# Shaping an antibody Fv against a bacterial Tudor domain

A tyrosine followed by three glycines marks the site on this target, a bacterial hypervirulence-associated TUDOR domain-containing protein. All structures and binding changes described here came from computation, not from laboratory measurement.

Target: MNQYVEWNYGGGTAKGQIKESYKEKVTKTIKGNDVTRNASDDEPAYYIEQEDGDHVLKSESELKDA

Starting Fv: VH: QVQLVQSGAEVKKPGSSVKVSCKASGGTDSKYYVSWVRQAPGQGLEWMGGIFPIYGTANYAQKFQGRVTITADESTSTAYMELSSLRSEDTAVYYCARDSPGVPQDIFWGQGTLVTVSS VL: DIQMTQSPSSLSASVGDRVTITCRASQSVGKSLNWYQQKPGKAPKLLIYAADDLKSGVPSRFSGSGSGTDFTLTISSLQPEDFATYYCQQIGNLPLTFGQGTKVEIK

Structure prediction before any mutation:
């Protein structure tokens, strides 16, 4: 999936590209730490890649369309 | 593991200013955000503002706009909060908190700095 | 600004009780909500991130739920070490805002 999304982070806007989507609980290892989202059909979670190659895991309601 | 060490307690007179430092050790992220949060005796937590040290962009709660200046020195991994025109109601413990981009469970807090404003 | 309102402001409970604390946002914050525990003289300690995700090392008796404007922190079986003040914080919009706190006292 090549959709771009944004989210608020501190006083700015971060952005990235959706690489994976989930409709059930998902855990990803990010910077050596397990990060979890309790995803569902009504609240999907997305694994997102930023321009610098960093990744985040976000619930849909934490995001904005880019 | 990131550790945040804040400067020591201060006693100040009304009308003066205070500058609190928050030095980080550890951590490899450059895009983290540092918040300043205060707590008056017996009261709740109050966000004052924060900064992205890598970008130098600071944000302030409206209540503190014009009285607070938040800065950072990346070369020393230190963030600063300066509050001017101090009043007795500014007596509080001041905390710095640093997040970890992409790892929301990793939020690190300083030990707090008591600032007492009395005549 | 997004106002966060906690309920109740304080409560007393016995060891083993189920404790429920609510947090209401004045406008939607999605799942961008943290729960903290604070003991006297200490910095706040994160319990739950993203509304319902338990931080590693936090006892499983703590749980969170909610999305949008209404959130709940539950302690399924209160322990003596859970005497503390609990805060919600929305992190979706600046300014970041905390609830006013809920003081939990053990009978």
């Amino acid at each position: 999936m090549n959709q771009y999304v944004e989210w608020n982070y501190g006083g700015g806007t971060a952005k990235g590209q959706i690489k994976e989507s989930y409709k059930e609980k998902v855990t990803k290892t990010i910077k050596g730490n397990d990060v979890t989202r309790n995803a569902s059909d009504d609240e999907p979670a997305y694994y997102i890649e930023q321009e610098d190659g960093d990744h985040v895991l976000k619930s849909e309601s934490e995001l904005k369309d880019a | 593991q990131v550790q945040l060490v804040q400067s020591g307690a201060e006693v100040k007179k009304p009308g003066s200013s205070v500058k609190v430092s928050c030095k980080a050790s550890g951590g490899t992220d450059s895009k983290y955000y540092v918040s300043w949060v205060r707590q008056a005796p017996g009261q709740g937590l109050e966000w004052m503002g924060g900064i992205f040290p890598i970008y130098g962009t600071a944000n302030y709660a409206q209540k503190f706009q014009g009285r607070v200046t938040i800065t950072a020195d990346e070369s020393t991994s230190t963030a600063y909060m300066e509050l001017s025109s101090l009043r007795s109601e500014d007596t509080a413990v001041y905390y710095c908190a640093r997040d970890s981009p992409g790892v929301p469970q990793d939020i690190f807090w300083g030990q707090g700095t008591l600032v007492t404003v009395s005549s | 600004d997004i106002q966060m309102t906690q309920s109740p402001s304080s409560l007393s409970a016995s060891v083993g009780d189920r404790v429920t604390i609510t947090c209401r946002a004045s406008q939607s914050v999605g799942k961008s909500l943290n729960w903290y525990q604070q003991k006297p003289g200490k910095a706040p300690k994160l319990l739950i991130y993203a509304a319902d995700d338990l931080k590693s090392g936090v006892p499983s008796r703590f749980s969170g739920s909610g999305s949008g404007t209404d959130f709940t922190l539950t302690i399924s079986s209160l322990q003596p070490e859970d005497f503390a003040t609990y805060y919600c914080q929305q992190i979706g919009n600046l300014p970041l805002t905390f609830g006013q706190g809920t003081k939990v006292e053990i009978k």

Binder residues carry the prefix H: (heavy chain) or L: (light chain), and unprefixed residues belong to the target. Numbering is sequential along each chain rather than by an antibody scheme. Each variant was made from, and compared with, the best design so far, called the parent.

## 1. H:S100T and L:D52Y

H:S100T with L:D52Y greatly weakened predicted binding. In the parent, H:S100 in CDR-H3 grazed Y9, while L:D52 in CDR-L2 lay against N38 and hydrogen-bonded to it. The variant could not be placed reliably on the target, so its contacts offered no explanation.

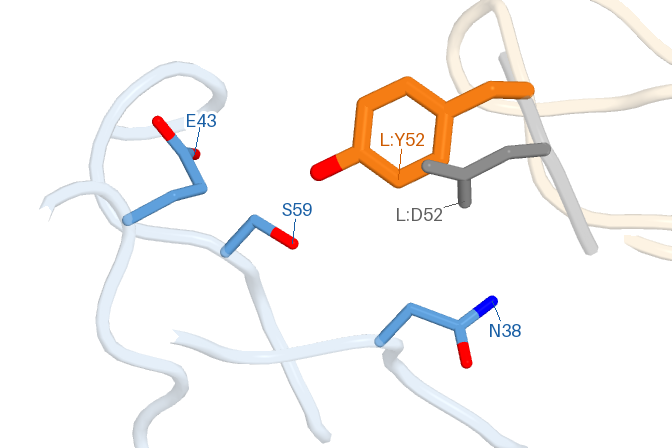
L:D52Y near N38, E43 and S59, with the old side chain gray, the new one orange and target residues blue. Throughout, dashed lines are the polar contacts of just the one model drawn; some don't hold up in repeat predictions, and the text doesn't count them.

## 2. H:D99W

In mutant H:D99W, predicted binding was sharply diminished. The CDR-H3 aspartate had rested against Y9 and hydrogen-bonded to it. Tryptophan met G10 instead, and H:P101 lost its backbone hydrogen bond to K31, suggesting that the bulky ring disturbed the loop.

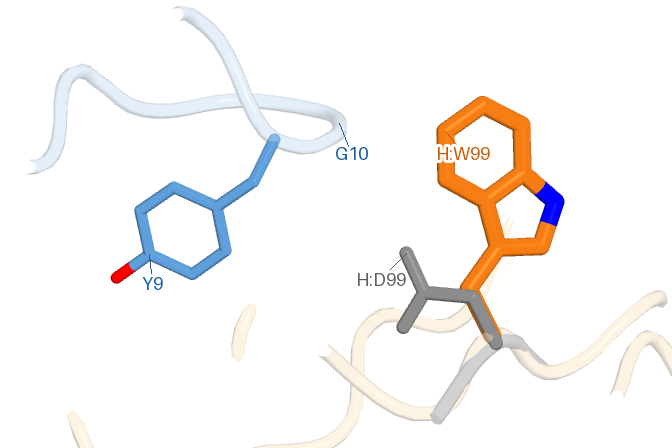
H:D99W with Y9 and G10.

## 3. L:G30S and L:D52E

The variant carrying L:G30S and L:D52E was predicted to be a much weaker binder. L:G30 in CDR-L1 had only brushed S61. Glutamate kept the charge of L:D52, the partner of N38, but lengthened its reach. With no dependable model of the complex, neither mutation could be singled out.

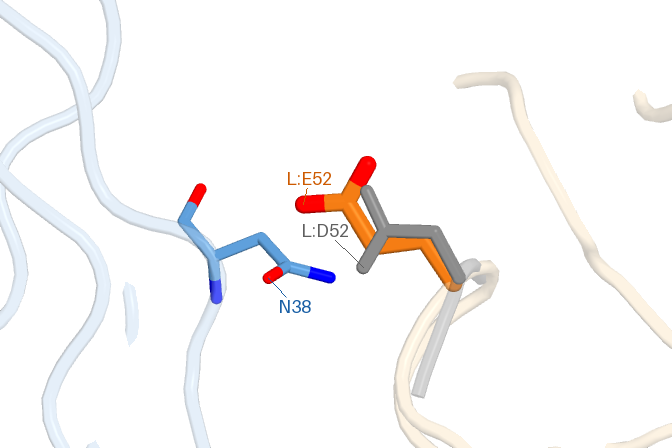
L:D52E beside N38.

## 4. H:K31Y, H:D99I, H:P101Q and L:Y49N

H:K31Y, H:D99I, H:P101Q and L:Y49N together left a weaker predicted binder. In CDR-H1, tyrosine replaced the salt bridges of H:K31 to D52 and D54 with packing against D52. H:I99 touched Y9 but could not hydrogen-bond to it. H:Q101 gained a hydrogen bond to Q50, and framework position L:49 switched its bond from the T36 backbone to R37. Contacts with D34 and V35 also disappeared, so the losses plausibly outweighed the gains.

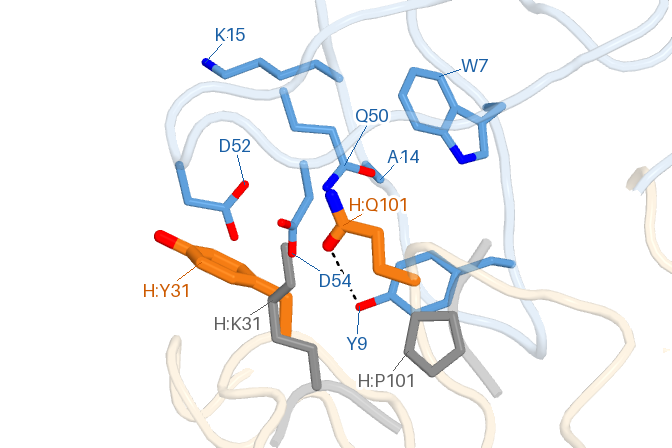
H:P101Q and H:K31Y among W7, Y9, A14, Q50, D52 and D54.

## 5. H:Y32F and L:G30Y

The binder was changed by H:Y32F and L:G30Y, and severe impairment of binding was predicted. The original residues had only marginal contact with Y9 and S61, respectively. No reliable complex emerged, leaving the loss unexplained.

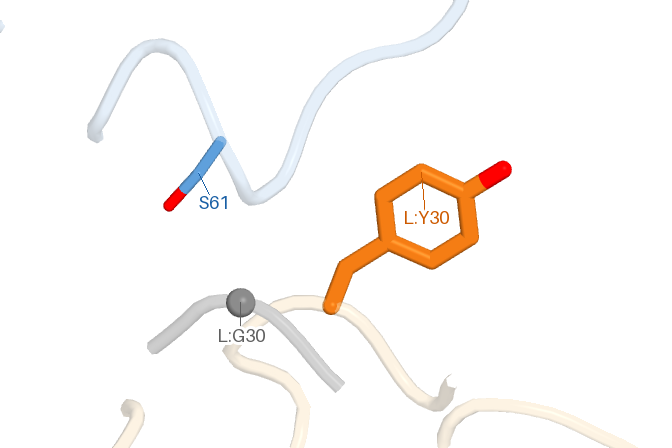
L:G30Y beside S61.

## 6. L:D52L

L:D52L in CDR-L2 disfavored binding in the model. Leucine resembles aspartate in shape but has no polar side-chain atoms, and it scarcely reached N38. Although L:D53 picked up a bond to the N38 backbone, this isolated mutation suggested that the aspartate's own hydrogen bonding mattered.

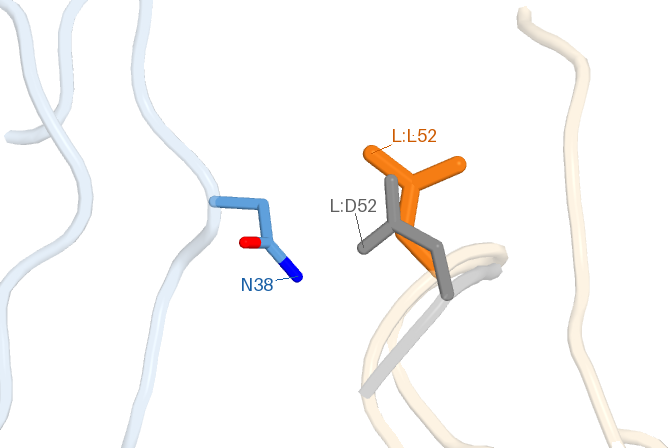
L:D52L beside N38.

## 7. L:G30E, L:S32G, L:D53E and L:N93L

Combining L:G30E, L:S32G, L:D53E and L:N93L greatly weakened predicted binding. L:D53 had hydrogen-bonded to N38, while L:G30, L:S32 and L:N93 had skimmed S61, E62 and N8, respectively. All three light-chain CDRs changed at once, and the uncertain model pointed to no single cause.

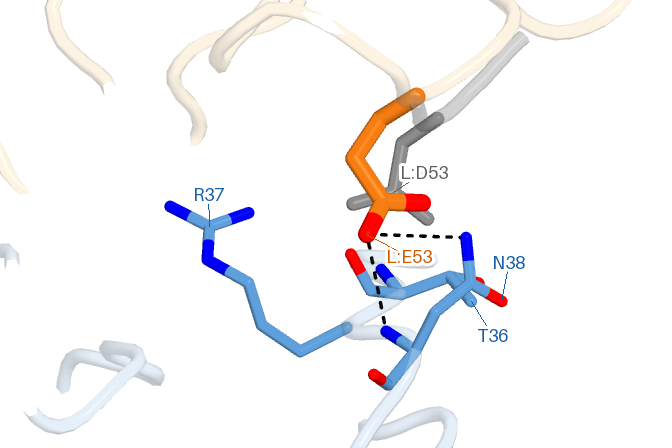
L:D53E near T36, R37 and N38.

## 8. H:D99Y

For mutant H:D99Y, computed binding was heavily diminished. Unlike aspartate at Y9, tyrosine found no consistent partner, and the H:P101 backbone again lost its bond to K31. Taken with H:D99W, this implied that the position accommodated large aromatic rings poorly.

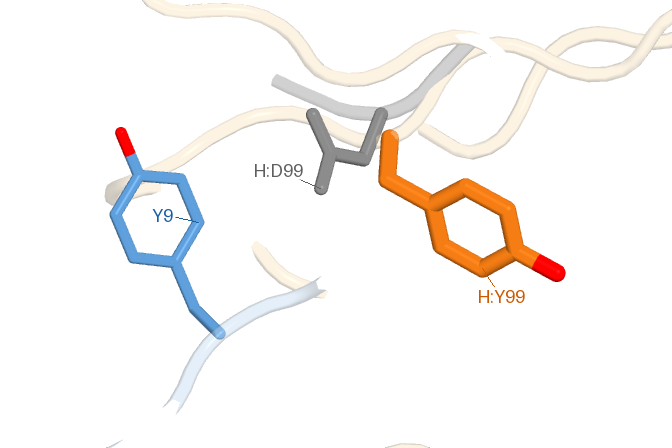
H:D99Y beside Y9.

## 9. H:P101L, L:S32W, L:D52G and L:L94V

With H:P101L, L:S32W, L:D52G and L:L94V, the variant was expected to bind far more weakly. The mutations altered residues contacting Y9 and K31 (H:P101), N38 (L:D52), and G10 and G11 (L:L94), and added bulk near E62. Its placement was unreliable, although losing L:D52 may have contributed, as variant 6 suggested.

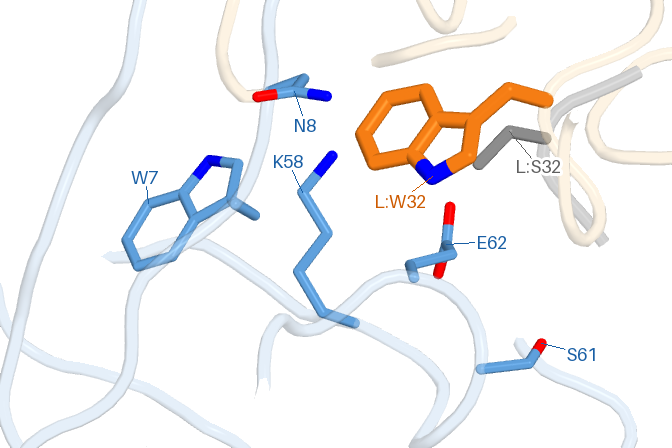
L:S32W among W7, N8, K58, S61 and E62.

## 10. H:F52L and L:G92Y

H:F52L and L:G92Y left the binder about equally good in the prediction. In CDR-H2, phenylalanine had covered Y9, G10 and G11, whereas leucine reached only Y9. In CDR-L3, tyrosine kept the backbone bond of L:G92 to N8 and added packing and a backbone bond to K64. Gain and loss may have cancelled, and the parent was kept.

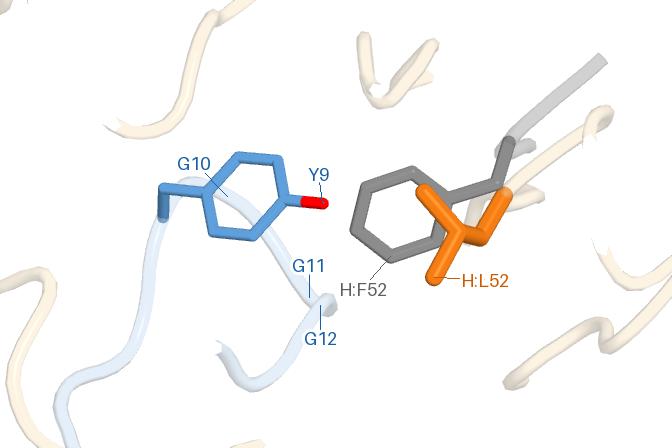
H:F52L beside Y9, G10, G11 and G12.

## 11. H:D29E and L:G92W

The binder was changed by H:D29E and L:G92W, and the predicted result was enhanced binding. In CDR-H1, glutamate kept the salt bridge to K31 but no longer packed against it. Tryptophan retained the backbone bond to N8 and spread across E62, L63 and K64, covering surface that glycine could not reach. That packing was the likelier source of the gain, although neither mutation was tested alone. This variant became the parent.

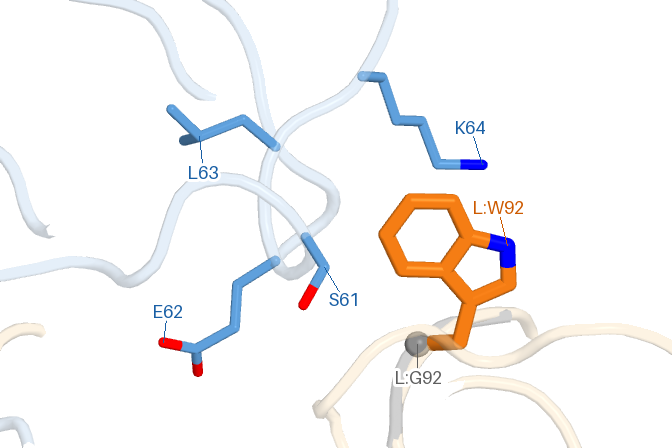
L:G92W with S61, E62, L63 and K64.

## 12. H:G102N and L:L94F

H:G102N and L:L94F, both in CDR3 loops, disfavored predicted binding. Glycine had made only faint contacts, while asparagine lay against K31 and V56 and hydrogen-bonded to Q50 and the H55 backbone. However, phenylalanine lost the leucine's hold on G10 and G11, and H:P101 and H:V103 lost contacts with K31. The new hydrogen bonds apparently did not compensate.

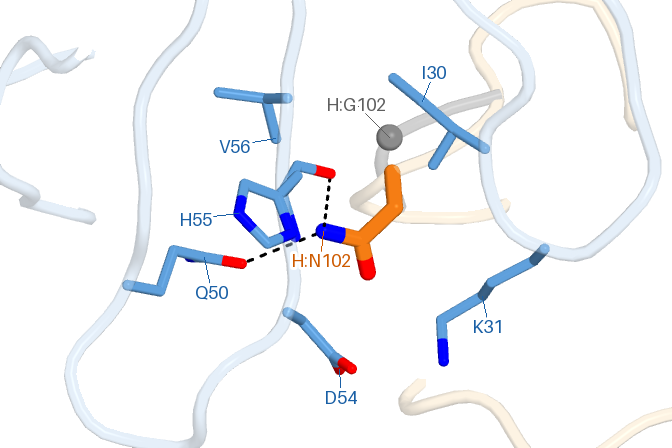
H:G102N among I30, K31, Q50, D54, H55 and V56.

## 13. L:D53V

L:D53V strengthened predicted binding. This CDR-L2 position exchanged a hydrogen bond to N38 for packing against T36, while L:L94 slipped off G10. A small branched side chain can sit against threonine without the cost of stripping water from a charge, which may explain the gain. The mutation was carried forward.

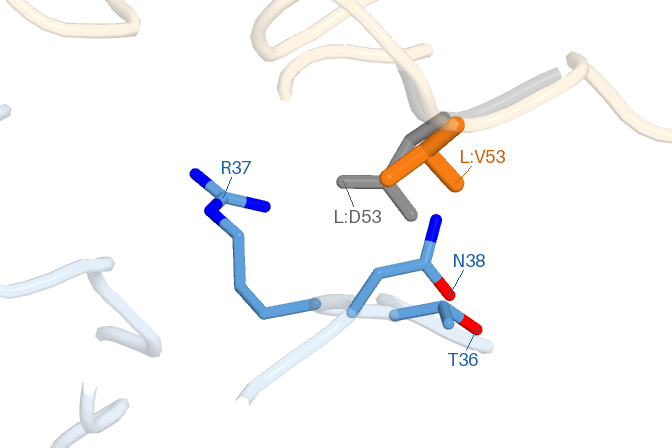
L:D53V with T36, R37 and N38.

## 14. L:V53E and L:W92G

In the double mutant L:V53E and L:W92G, predicted binding was greatly diminished. Glutamate still touched T36, and added packing on R37 and hydrogen bonds to N38. Glycine kept the backbone bond to N8 but uncovered E62, L63 and K64. The result supported the value of nonpolar packing at these positions, without separating their contributions.

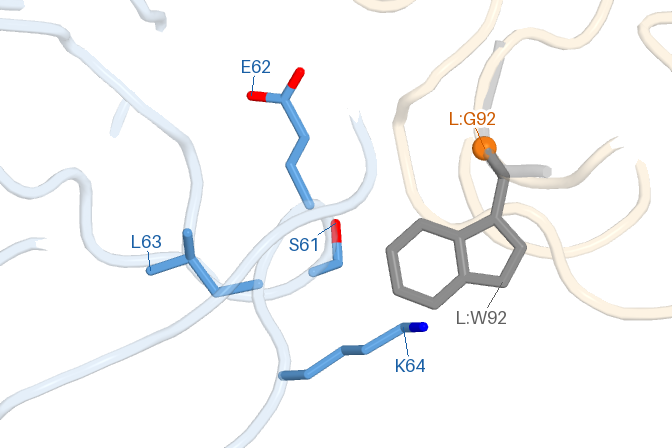
L:W92G with S61, E62, L63 and K64.

## 15. H:F52A, H:P101M, H:G102L and H:V103I

The variant bearing H:F52A, H:P101M, H:G102L and H:V103I was a stronger predicted binder. Alanine largely withdrew from Y9 and G10, while H:Y33 gained contact with G11. H:M101 lay against Y9 and A14, its backbone bonding to W7 rather than K31. H:L102 packed against K31, D54 and V56, which glycine could not do, and H:I103 kept only N33 from the valine's contacts.

Elsewhere, H:K31 gained bonds to Q50 and D54, and H:D99 lost its hydrogen bond to Y9. H:E29 lost both its salt bridge and an unfavorable approach to D54. Fuller CDR-H3 packing plausibly helped, but no single mutation could be credited. All four entered the new parent.

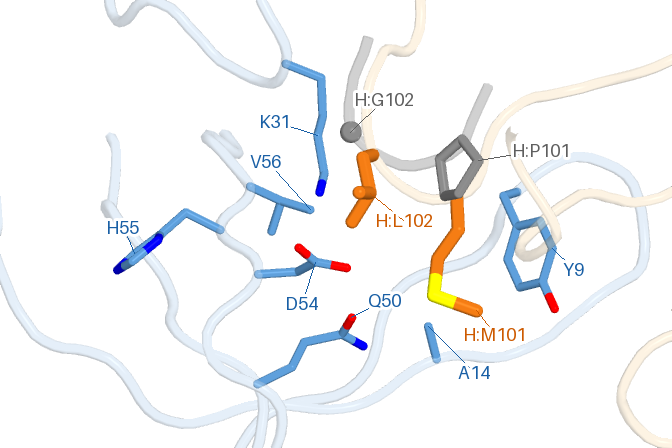
H:G102L and H:P101M among Y9, A14, K31, Q50, D54, H55 and V56.

## 16. H:L102M and L:L96Y

H:L102M and L:L96Y left an equally good binder, as modelled. Methionine kept K31 and D54 and exchanged V56 for I30. In CDR-L3, tyrosine replaced packing on G10 and G11 with a hydrogen bond to the G10 backbone. These appeared to be even trades, and neither was retained.

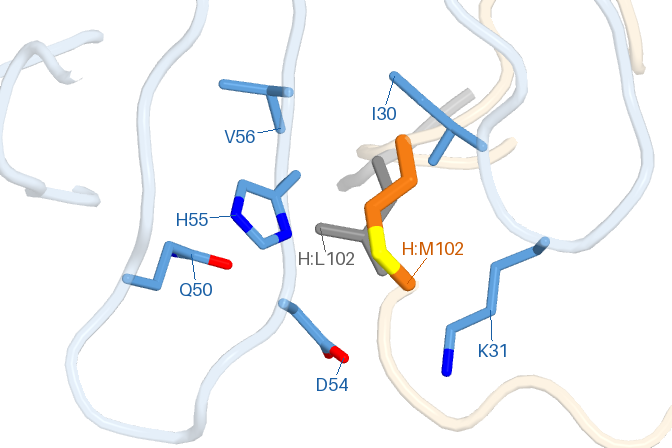
H:L102M among I30, K31, Q50, D54, H55 and V56.

## 17. L:L96I

The binder was changed by L:L96I, with no net effect on predicted binding. Isoleucine stayed against G10 but lost G11, suggesting some tolerance in side-chain shape here. The parent kept its leucine.

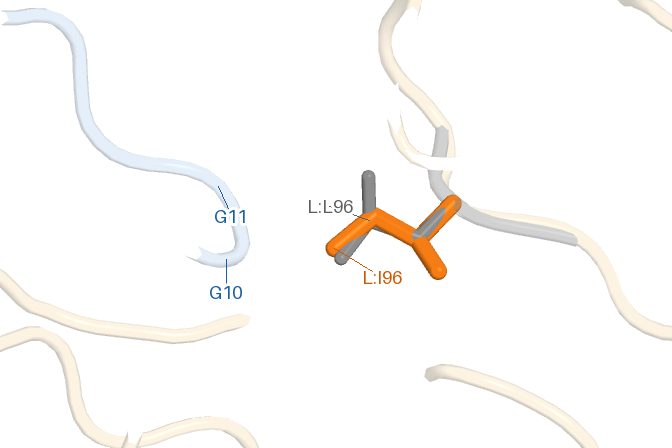
L:L96I beside G10 and G11.

## 18. L:K31V

L:K31V in CDR-L1 had a neutral influence on predicted binding. Lysine had lain against E43, whereas valine lay against E62. Both hydrogen-bonded to S61 through their backbone, which may explain why the side chain mattered little. The parent was unchanged.

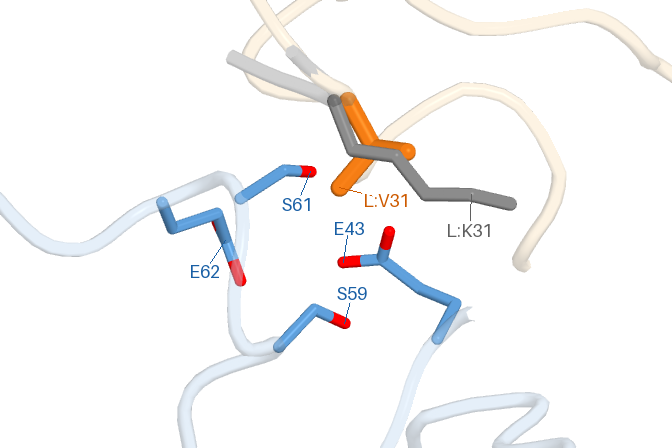
L:K31V near E43, S59, S61 and E62.

## The resulting design

Variant 15 was the best design overall, with a confidently modelled interface and far better predicted binding than the starting Fv. It carried H:D29E, H:F52A, H:P101M, H:G102L, H:V103I, L:D53V and L:G92W.

Final Fv: VH: QVQLVQSGAEVKKPGSSVKVSCKASGGTESKYYVSWVRQAPGQGLEWMGGIAPIYGTANYAQKFQGRVTITADESTSTAYMELSSLRSEDTAVYYCARDSMLIPQDIFWGQGTLVTVSS VL: DIQMTQSPSSLSASVGDRVTITCRASQSVGKSLNWYQQKPGKAPKLLIYAADVLKSGVPSRFSGSGSGTDFTLTISSLQPEDFATYYCQQIWNLPLTFGQGTKVEIK

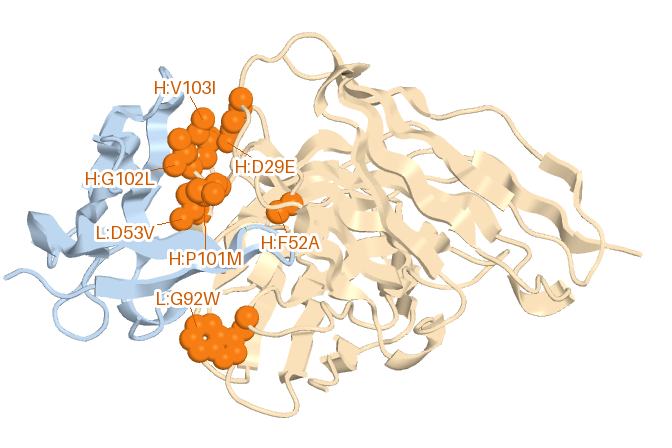
The final complex, with the target pale blue, the binder pale orange and side chains that differ from the start as orange spheres.

## What this target asks of a binder

The predictions favored close cover of Y9 and the following glycines, supplied by H:Y33, H:D99, H:M101, L:L94 and L:L96. They also favored flexible nonpolar side chains at H:101 and H:102, reaching A14 and V56, and a tryptophan at L:92 across E62 to K64, though these gains arose in combinations. The clearest single gain came from a small hydrophobic residue at L:53 against T36.

The best models kept a short, polar aspartate at L:52 for N38 and a lysine at H:31 for D52 and D54. L:31 and L:96 tolerated the substitutions tried.

The predictions argued against large aromatics at H:99 and against replacing L:D52. Less directly, they disfavored glutamate at L:53 and substitutions at L:G30. Additional hydrogen bonds did not ensure better predicted binding when packing was lost elsewhere.